# Side-chain preferences of a minibinder against an RCK domain protein

## The starting design and its site

The starting design was a helical minibinder of 94 residues, modelled with its first helix across a largely helical surface of an RCK N-terminal domain-containing protein from a Chloroflexota bacterium. All structures and effects on binding were computed, and none was measured.

Target sequence, possibly one domain of the protein: MKITIIGINEITEHVLRYIEDICENIVMYDTEISADLKNKYKSKNNITIIEHNDIEKDLFSISDKAERLLILTKDDVKNIFFYYKIRNYNNDLKLLVLINDFSLYEIYFEKQINVINQINLEKENLLTKLNL

Starting binder sequence: MSEDDLFLKSLAFVLYFIKELKESGRITRRQAERLFKHGPESIFSNFKDLLGEKAEELYREVLEEGREMGMSEEEVVKELIKVLRLVIEKKARQ

Structure prediction before any mutation:
């Protein structure tokens, strides 16, 4: 089971606590990754972090390598843009999108888009949304 | 399916339009106050001049989706105003 994540932050770390022991391979992308974060994940055999200067430029190639893609940045507009671009490019990829603003989350949830919000980020809900 | 696609593209456009306006500083304090007082129509009268790069790309994609549904540009803009109003009203309740 391979999980690909865009965005490394406290939400990402919360998600990892639920999935890292059940996933064979987790690849995480972000634009600026501190040395502390690199060291933190260096000892974890199933986790790879990739510092990428321009994720938007390579968004489609990142999605082509993904089995399940989680878009977890702290910027809702960026997450929605990435979702839109990937869905137009590959309608079949399993996507999960973080929307931090609850009002925006509700709009997307009501449209049956696969979204999560901090308020309902719990293990059973996450596993269901990832089809795990 | 086509209606949901138009709504989602319209929402992405509206969110980027607001983001790029805020970042560019193109709307003044008075224009922002007018948006909240009179609604999004006052901004949309000249909105094409306010488009940033990403919002412009998304606008063209929304127009293309609307055209496939038989909508004129005027009809698409009316839909975009409705979506903008929804976003503004939802955020004002926070």
């Amino acid at each position: 089971m391979k999980i690909t994540i865009i965005g490394i932050n406290e939400i990402t770390e919360h998600v990892l606590r639920y999935i890292e022991d059940i996933c064979e391979n987790i690849v995480m992308y972000d634009t600026e990754i501190s040395a502390d974060l690199k060291n933190k994940y260096k000892s974890k055999n199933n986790i790879t972090i990739i510092e990428h200067n321009d994720i938007e430029k390579d968004l489609f190639s990142i999605s082509d390598k993904a089995e399940r893609l989680l878009i977890l940045t702290k910027d809702d507009v960026k997450n929605i843009f990435f979702y839109y671009k990937i869905r137009n490019y590959n309608n079949d990829l399993k996507l999960l999108v973080l929307i931090n603003d609850f009002s925006l989350y509700e709009i997307y949830f009501e449209k049956q888009i696969n979204v999560i919000n901090q308020i309902n980020l719990e293990k059973e809900n996450l596993l269901t949304k990832l089809n795990l | 399916m086509s209606e949901d696609d138009l709504f989602l593209k319209s929402l992405a456009f509206v969110l980027y339009f607001i983001k790029e306006l805020k970042e560019s500083g193109r709307i003044t304090r008075r224009q922002a106050e007018r948006l909240f007082k009179h609604g999004p129509e006052s901004i949309f009268s000249n909105f094409k001049d306010l488009l940033g790069e990403k919002a412009e790309e998304l606008y063209r994609e929304v127009l293309e989706e609307g055209r496939e549904m038989g909508m004129s540009e005027e009809e698409v803009v009316k839909e975009l105003i409705k979506v903008l109003r929804l976003v503004i009203e939802k955020k004002a309740r926070q």

Helix 1 supplied the hydrophobic centre of the interface. Its F7, L8 and L11 covered target I107, Y108, K111 and I113, its K9 lay against target Y84, and its L15 and Y16 covered target V77, I80, F81 and L104. At either end, binder D4 and K19 formed salt bridges with target K111 and D75, respectively. Helix 4 flanked this centre near target F81 and Y84, while helix 5 and the tail met target D101, S103 and I107.

In each round, a script made several substitutions in the incumbent, the best design so far, and the variant was compared with it.

## Helix 1 and its flanking contacts

Round 1 combined D4→N, L15→G and E57→Q and was predicted to impair binding. Binder L15 had rested against target V77, I80 and L104, while the two acids had paired with target K111 and K85. The variant could not be placed reliably, leaving its contacts unknown. Glycine removes hydrophobic surface and weakens helices, and amides cannot form salt bridges, so any of the changes may have contributed.

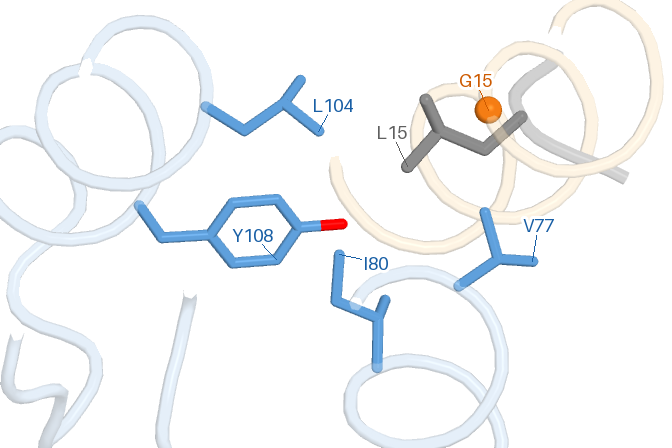
Binder L15→G beside target V77, I80, L104 and Y108, with the old side chain in gray, the new one in orange and target residues in blue. In every panel, a dashed line is a polar contact in that particular model; only those that persist from model to model count as bonds in the text.

In round 2, K9→Y, L86→Y and K91→Q were predicted to be deleterious. Binder K9 and L86 had touched target Y84 and I107, respectively, and binder K91 had paired with target D101. No dependable arrangement emerged. The tyrosines may have been too bulky, or the lost charge on helix 5 may have mattered.

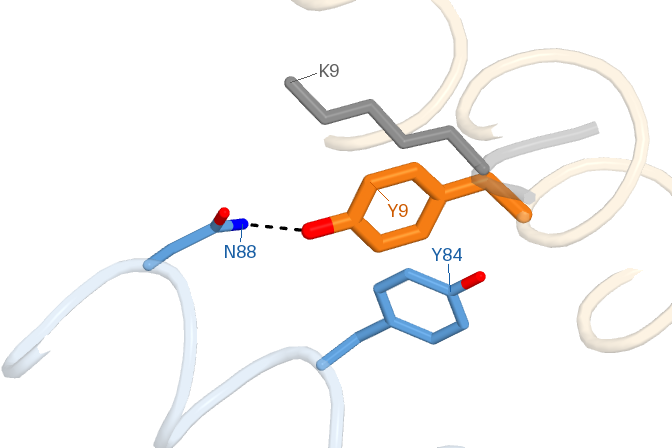
Binder K9→Y beside target Y84 and N88.

L15→A, Y16→E and E65→R, tested in round 3, were predicted to destabilize the complex severely, and its geometry became uncertain. Binder Y16 had covered target V77 and F81, whereas E65 on helix 4 had no persistent partner. Putting a carboxylate against that nonpolar patch while shortening the neighbouring leucine was plausibly costly, although the effects could not be separated.

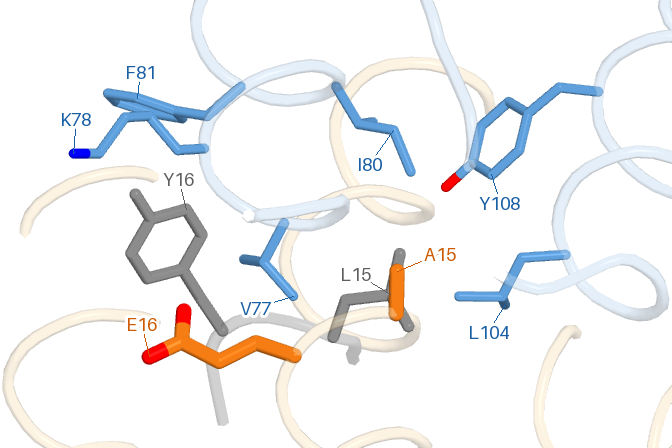
Binder L15→A and Y16→E with target V77, K78, I80, F81, L104 and Y108.

Round 4 paired L8→F with E61→N and was predicted to impair binding. Binder L8 had nestled among target Y108, K111 and I113, and E61 on helix 4 had hydrogen-bonded to target Y84 and paired with target K85. The new contacts were unresolved. A rigid ring might fit poorly in the leucine's place, and asparagine lacks both the reach and the charge of glutamate.

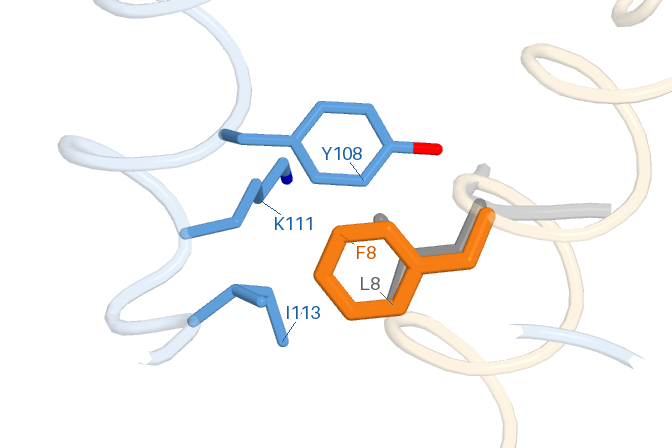
Binder L8→F among target Y108, K111 and I113.

A strongly deleterious effect was predicted for L8→R, E57→R and L86→M in round 5. The model gave no trustworthy placement. One arginine introduced charge at the largely hydrophobic site of binder L8, and the other probably turned attraction to target K85 into repulsion. Methionine near target I107 was chemically the mildest change. The starting design remained the incumbent.

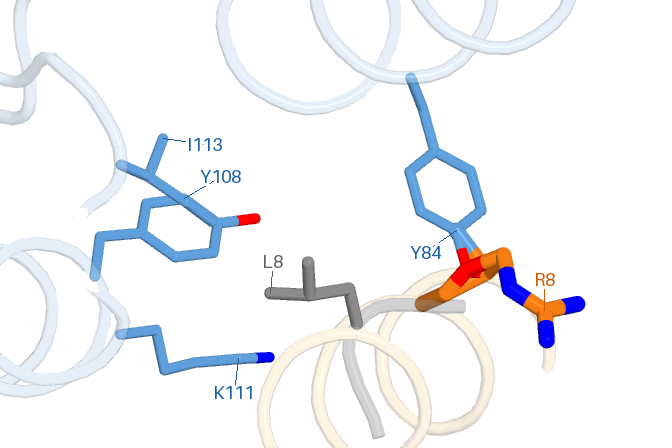
Binder L8→R with target Y84, Y108, K111 and I113.

Round 6 introduced A12→V and L15→A, which were predicted to improve binding greatly and were carried forward. Binder A12 had only grazed target I80 and Y108, whereas valine engaged target F81 and Y84. One helical turn away, alanine kept the leucine's contact with target V77 but gave up target I80 and L104. Binder E61 also ceased to lean on target Y84. Redistributing bulk along helix 1 may have seated it better. Since L15→A had also appeared in round 3, its accompanying substitutions evidently decided the difference.

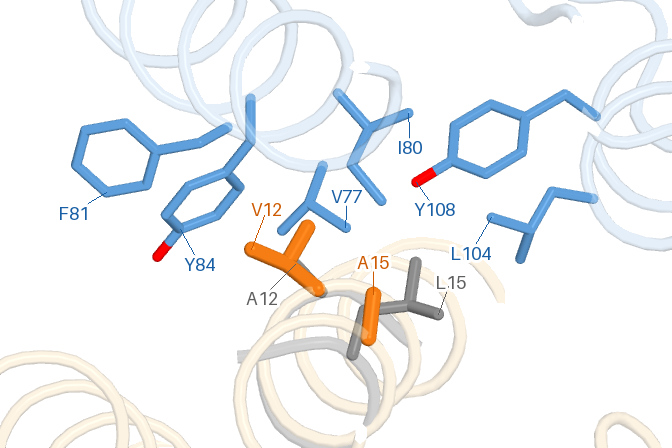
Binder A12→V and L15→A with target V77, I80, F81, Y84, L104 and Y108.

## The surroundings of target Y84 and the binder's C-terminal region

In round 7, K9→Y, Y16→A and Q94→Y were predicted to impair binding severely. In the new incumbent, binder K9 hydrogen-bonded to target Y84, and the terminal Q94 rested on target F102. The variant had no well-defined position. Losing the ring that covered target V77 and F81 offered one explanation, consistent with round 3, but either new tyrosine could also have interfered.

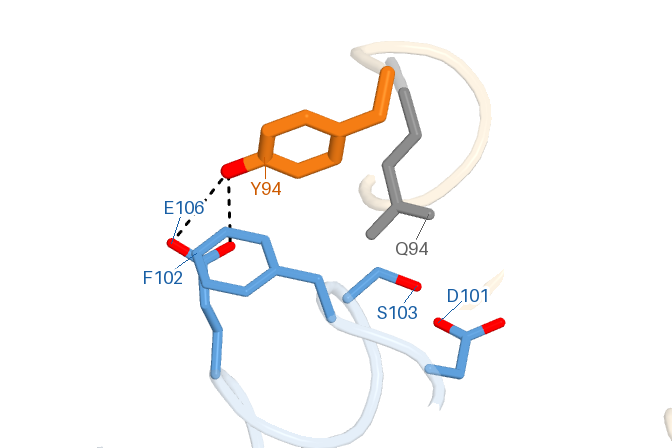
Binder Q94→Y near target D101, F102, S103 and E106.

Round 8, comprising L8→I, K9→F and K91→E, was predicted to destabilize the complex markedly, with no reliable binding mode. Reversing the charge of binder K91 probably set it against its former partner, target D101. Phenylalanine could not reproduce the lysine's hydrogen bond to target Y84, and β-branched isoleucine may have fitted target Y108 and I113 less well than leucine.

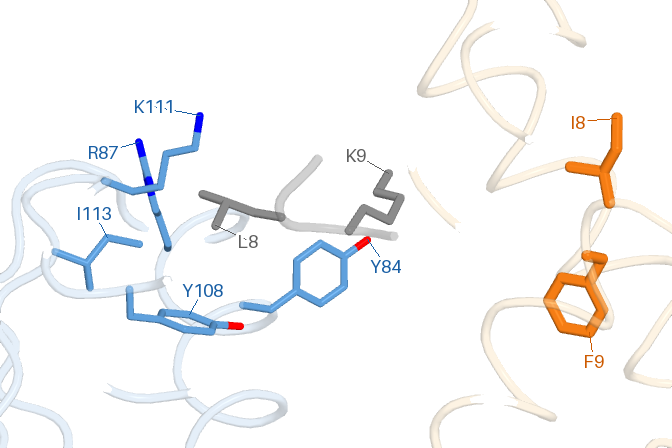
Binder L8→I and K9→F, superimposed on the earlier design's pose, with target Y84, R87, Y108, K111 and I113.

D5→N, K9→L and L50→G were predicted to be beneficial in round 9, and this variant became the incumbent. Binder D5 had lacked a stable partner, but asparagine lay against target Y84 and hydrogen-bonded to target N88. Leucine retained contact with target Y84 without the lysine's hydrogen bond, suggesting that neutral side chains suited this aromatic surface. Binder loop position 50 stayed out of steady contact. The gain came despite lost contacts between binder V12 and target Y84 and between binder Y16 and target F81.

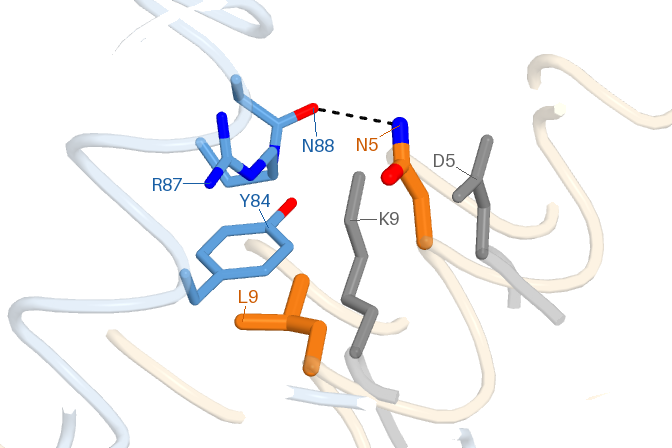
Binder D5→N and K9→L beside target Y84, R87 and N88.

Round 10 applied L9→K, L35→K and K90→A and was predicted to be highly deleterious. Binder K90 had lain along target S103 and I107 while forming salt bridges with target E106 and E110, a dual role that alanine cannot fill. The variant's placement was uncertain, however. Restoring lysine beside target Y84 may have contributed, as may charging position 35 on helix 2, which had made no lasting target contact.

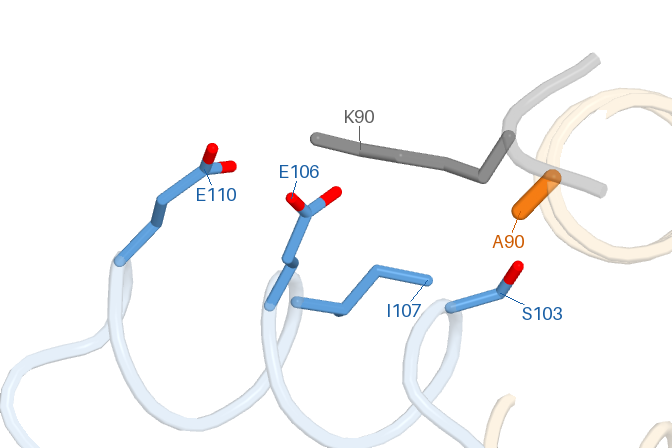
Binder K90→A, overlaid on the earlier design's pose, with target S103, E106, I107 and E110.

The round 11 substitutions, L58→E, E65→Y and Q94→H, were predicted to be roughly neutral and were not retained. Glutamate still met target F81, tyrosine only brushed target Y84 as its predecessor had, and histidine kept target F102 while losing a hydrogen bond to target S103. Helix 1 gained contacts with target F81 and Y84 without net benefit. These peripheral positions appeared tolerant, unless opposing effects cancelled.

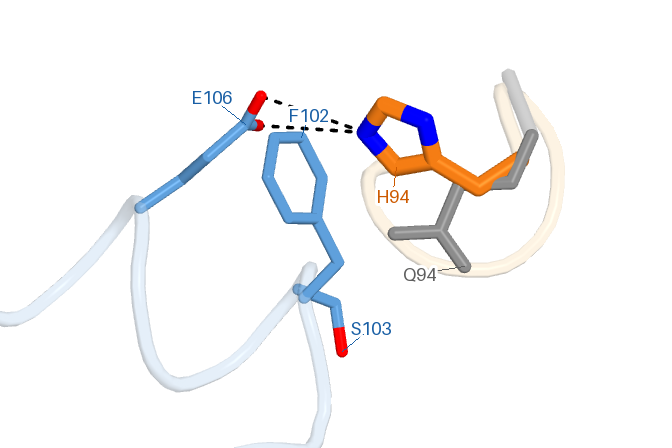
Binder Q94→H near target F102, S103 and E106.

## The hydrophobic centre and its polar rim

In round 12, V12→M and K91→R were predicted to impair binding substantially. Methionine kept the valine's contacts with target I80 and F81 and also reached target V77. Arginine preserved the salt bridge to target D101 but lost a backbone hydrogen bond with target S103. Elsewhere, binder L8 exchanged target I113 for target I80, Y83 and Y84, and the salt bridges of binder D4 and K19 disappeared. The longer side chain at position 12 may have displaced helix 1, gaining local contact at the expense of both ends.

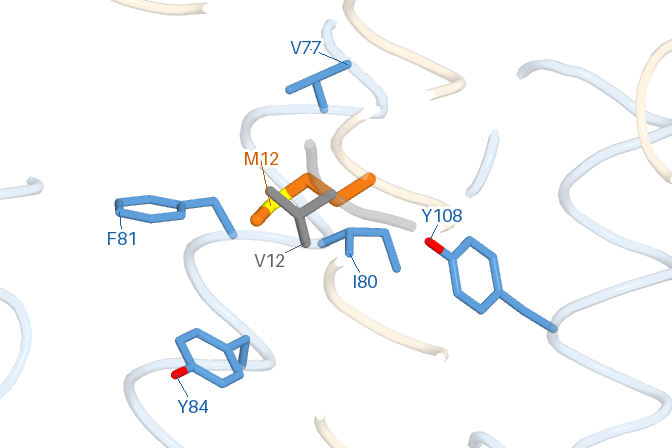
Binder V12→M among target V77, I80, F81, Y84 and Y108.

Round 13 brought together N5→M, L11→Y and A15→Y, which were predicted to destabilize the complex greatly. In the incumbent, binder L11 lay against target I107 and Y108, and binder A15 against target L104. Although no credible arrangement was obtained, tyrosines at these central positions seemed likely to cause crowding. Methionine also removed the amide that had bonded to target N88.

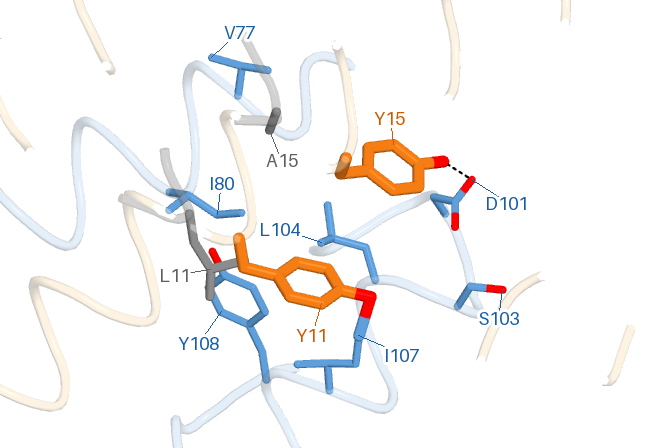
Binder L11→Y and A15→Y with target V77, I80, L104, I107 and Y108.

N46→A, F47→Y and K54→R, made in round 14, were predicted to stabilize the complex and entered the incumbent. Like the lysine before it, arginine on helix 4 paired with target E56 and lay against target F81. Its flat guanidinium group may suit an acid beside an aromatic ring. The helix 3 positions had no sustained target contact before or after. Binder N5 gained a hydrogen bond to target Y84, binder Y16 regained target F81, and binder Q94 lost its bond to target S103. These contacts did not identify which substitution helped.

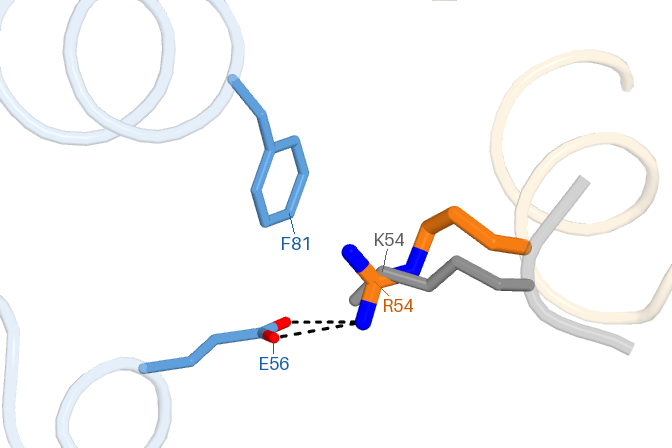
Binder K54→R beside target E56 and F81.

For round 15, A15→P, Y16→W and Q94→R were predicted to be strongly deleterious. Binder A15 and Y16 had shared target V77, and binder Q94 had touched target F102, but their replacements could not be located with confidence. Proline probably distorted helix 1, and tryptophan may have been too large for the tyrosine's site.

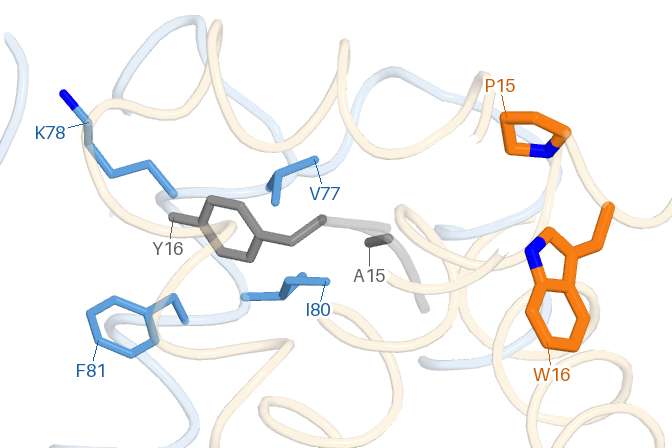
Binder A15→P and Y16→W, mapped onto the earlier design's pose, with target V77, K78, I80 and F81.

Round 16 tested N5→K, A15→Y and K90→L and was predicted to impair binding severely, leaving the binding mode undetermined. Tyrosine again added bulk near target V77, and lysine replaced the amide bonded to target Y84 and N88. Leucine might still cover target I107, but could not pair with target E106 or E110. Each was a plausible liability.

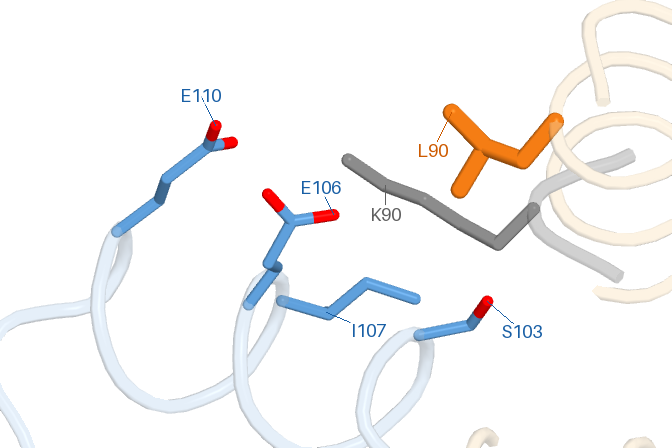
Binder K90→L with target S103, E106, I107 and E110.

In round 17, N5→D, L9→K and E68→R were predicted to destabilize the complex, and the incumbent was kept. Aspartate lost the asparagine's hydrogen bonds to target Y84 and N88, while lysine still touched target Y84 and the arginine on helix 4 found no regular partner. Binder V12, L58 and E61 gained contacts with target Y84, but binder L8 lost target Y108. This partial reversal of round 9 supported a preference for neutral residues at positions 5 and 9 without distinguishing between them.

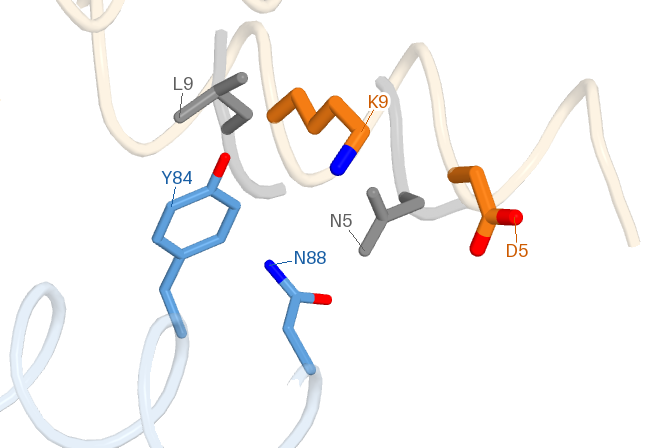
Binder N5→D and L9→K beside target Y84 and N88.

## The interface as a whole

The best design was that of round 14, which carried D5→N, K9→L, A12→V, L15→A, N46→A, F47→Y, L50→G and K54→R. Together these were predicted to improve binding greatly over the start, and the interface was modelled with confidence.

Final binder sequence: MSEDNLFLLSLVFVAYFIKELKESGRITRRQAERLFKHGPESIFSAYKDGLGERAEELYREVLEEGREMGMSEEEVVKELIKVLRLVIEKKARQ

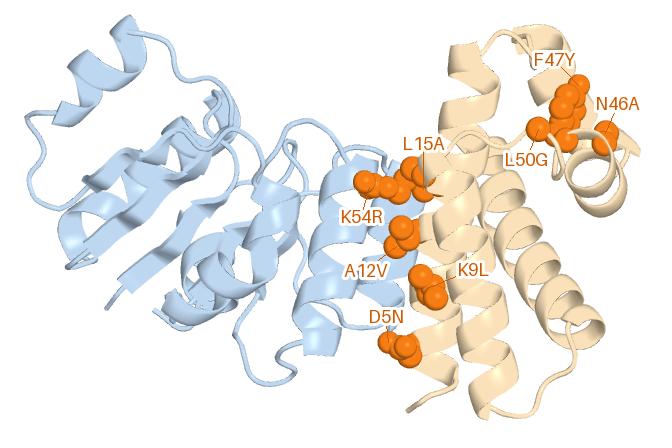
The whole final complex, with the target in pale blue, the binder in pale orange and side chains that differ from the start as orange spheres.

The predictions favored an interface carried by helix 1, with hydrophobic side chains of closely matched size. Binder F7, L8 and L11 covered the surface around target I107 and Y108. Valine at position 12, alanine at 15 and tyrosine at 16 suited target V77, I80 and F81, while asparagine at 5 and leucine at 9 suited the edge formed by target Y84 and N88.

Around this centre, the favored design had complementary charges: binder D4 opposite target K111, and binder K19, R54, K90 and K91 opposite target D75, E56, the E106/E110 pair and D101, respectively. Binder positions 58, 65 and 94 appeared more permissive.

The predictions disfavored variants with aromatic residues at binder positions 8, 9, 11 or 15, methionine at 12, glycine or proline at 15, charge at 8 or 16, or loss of the positive charge at 90 or 91. Because every round changed several residues, these preferences were inferred from combinations and were not established for any single substitution.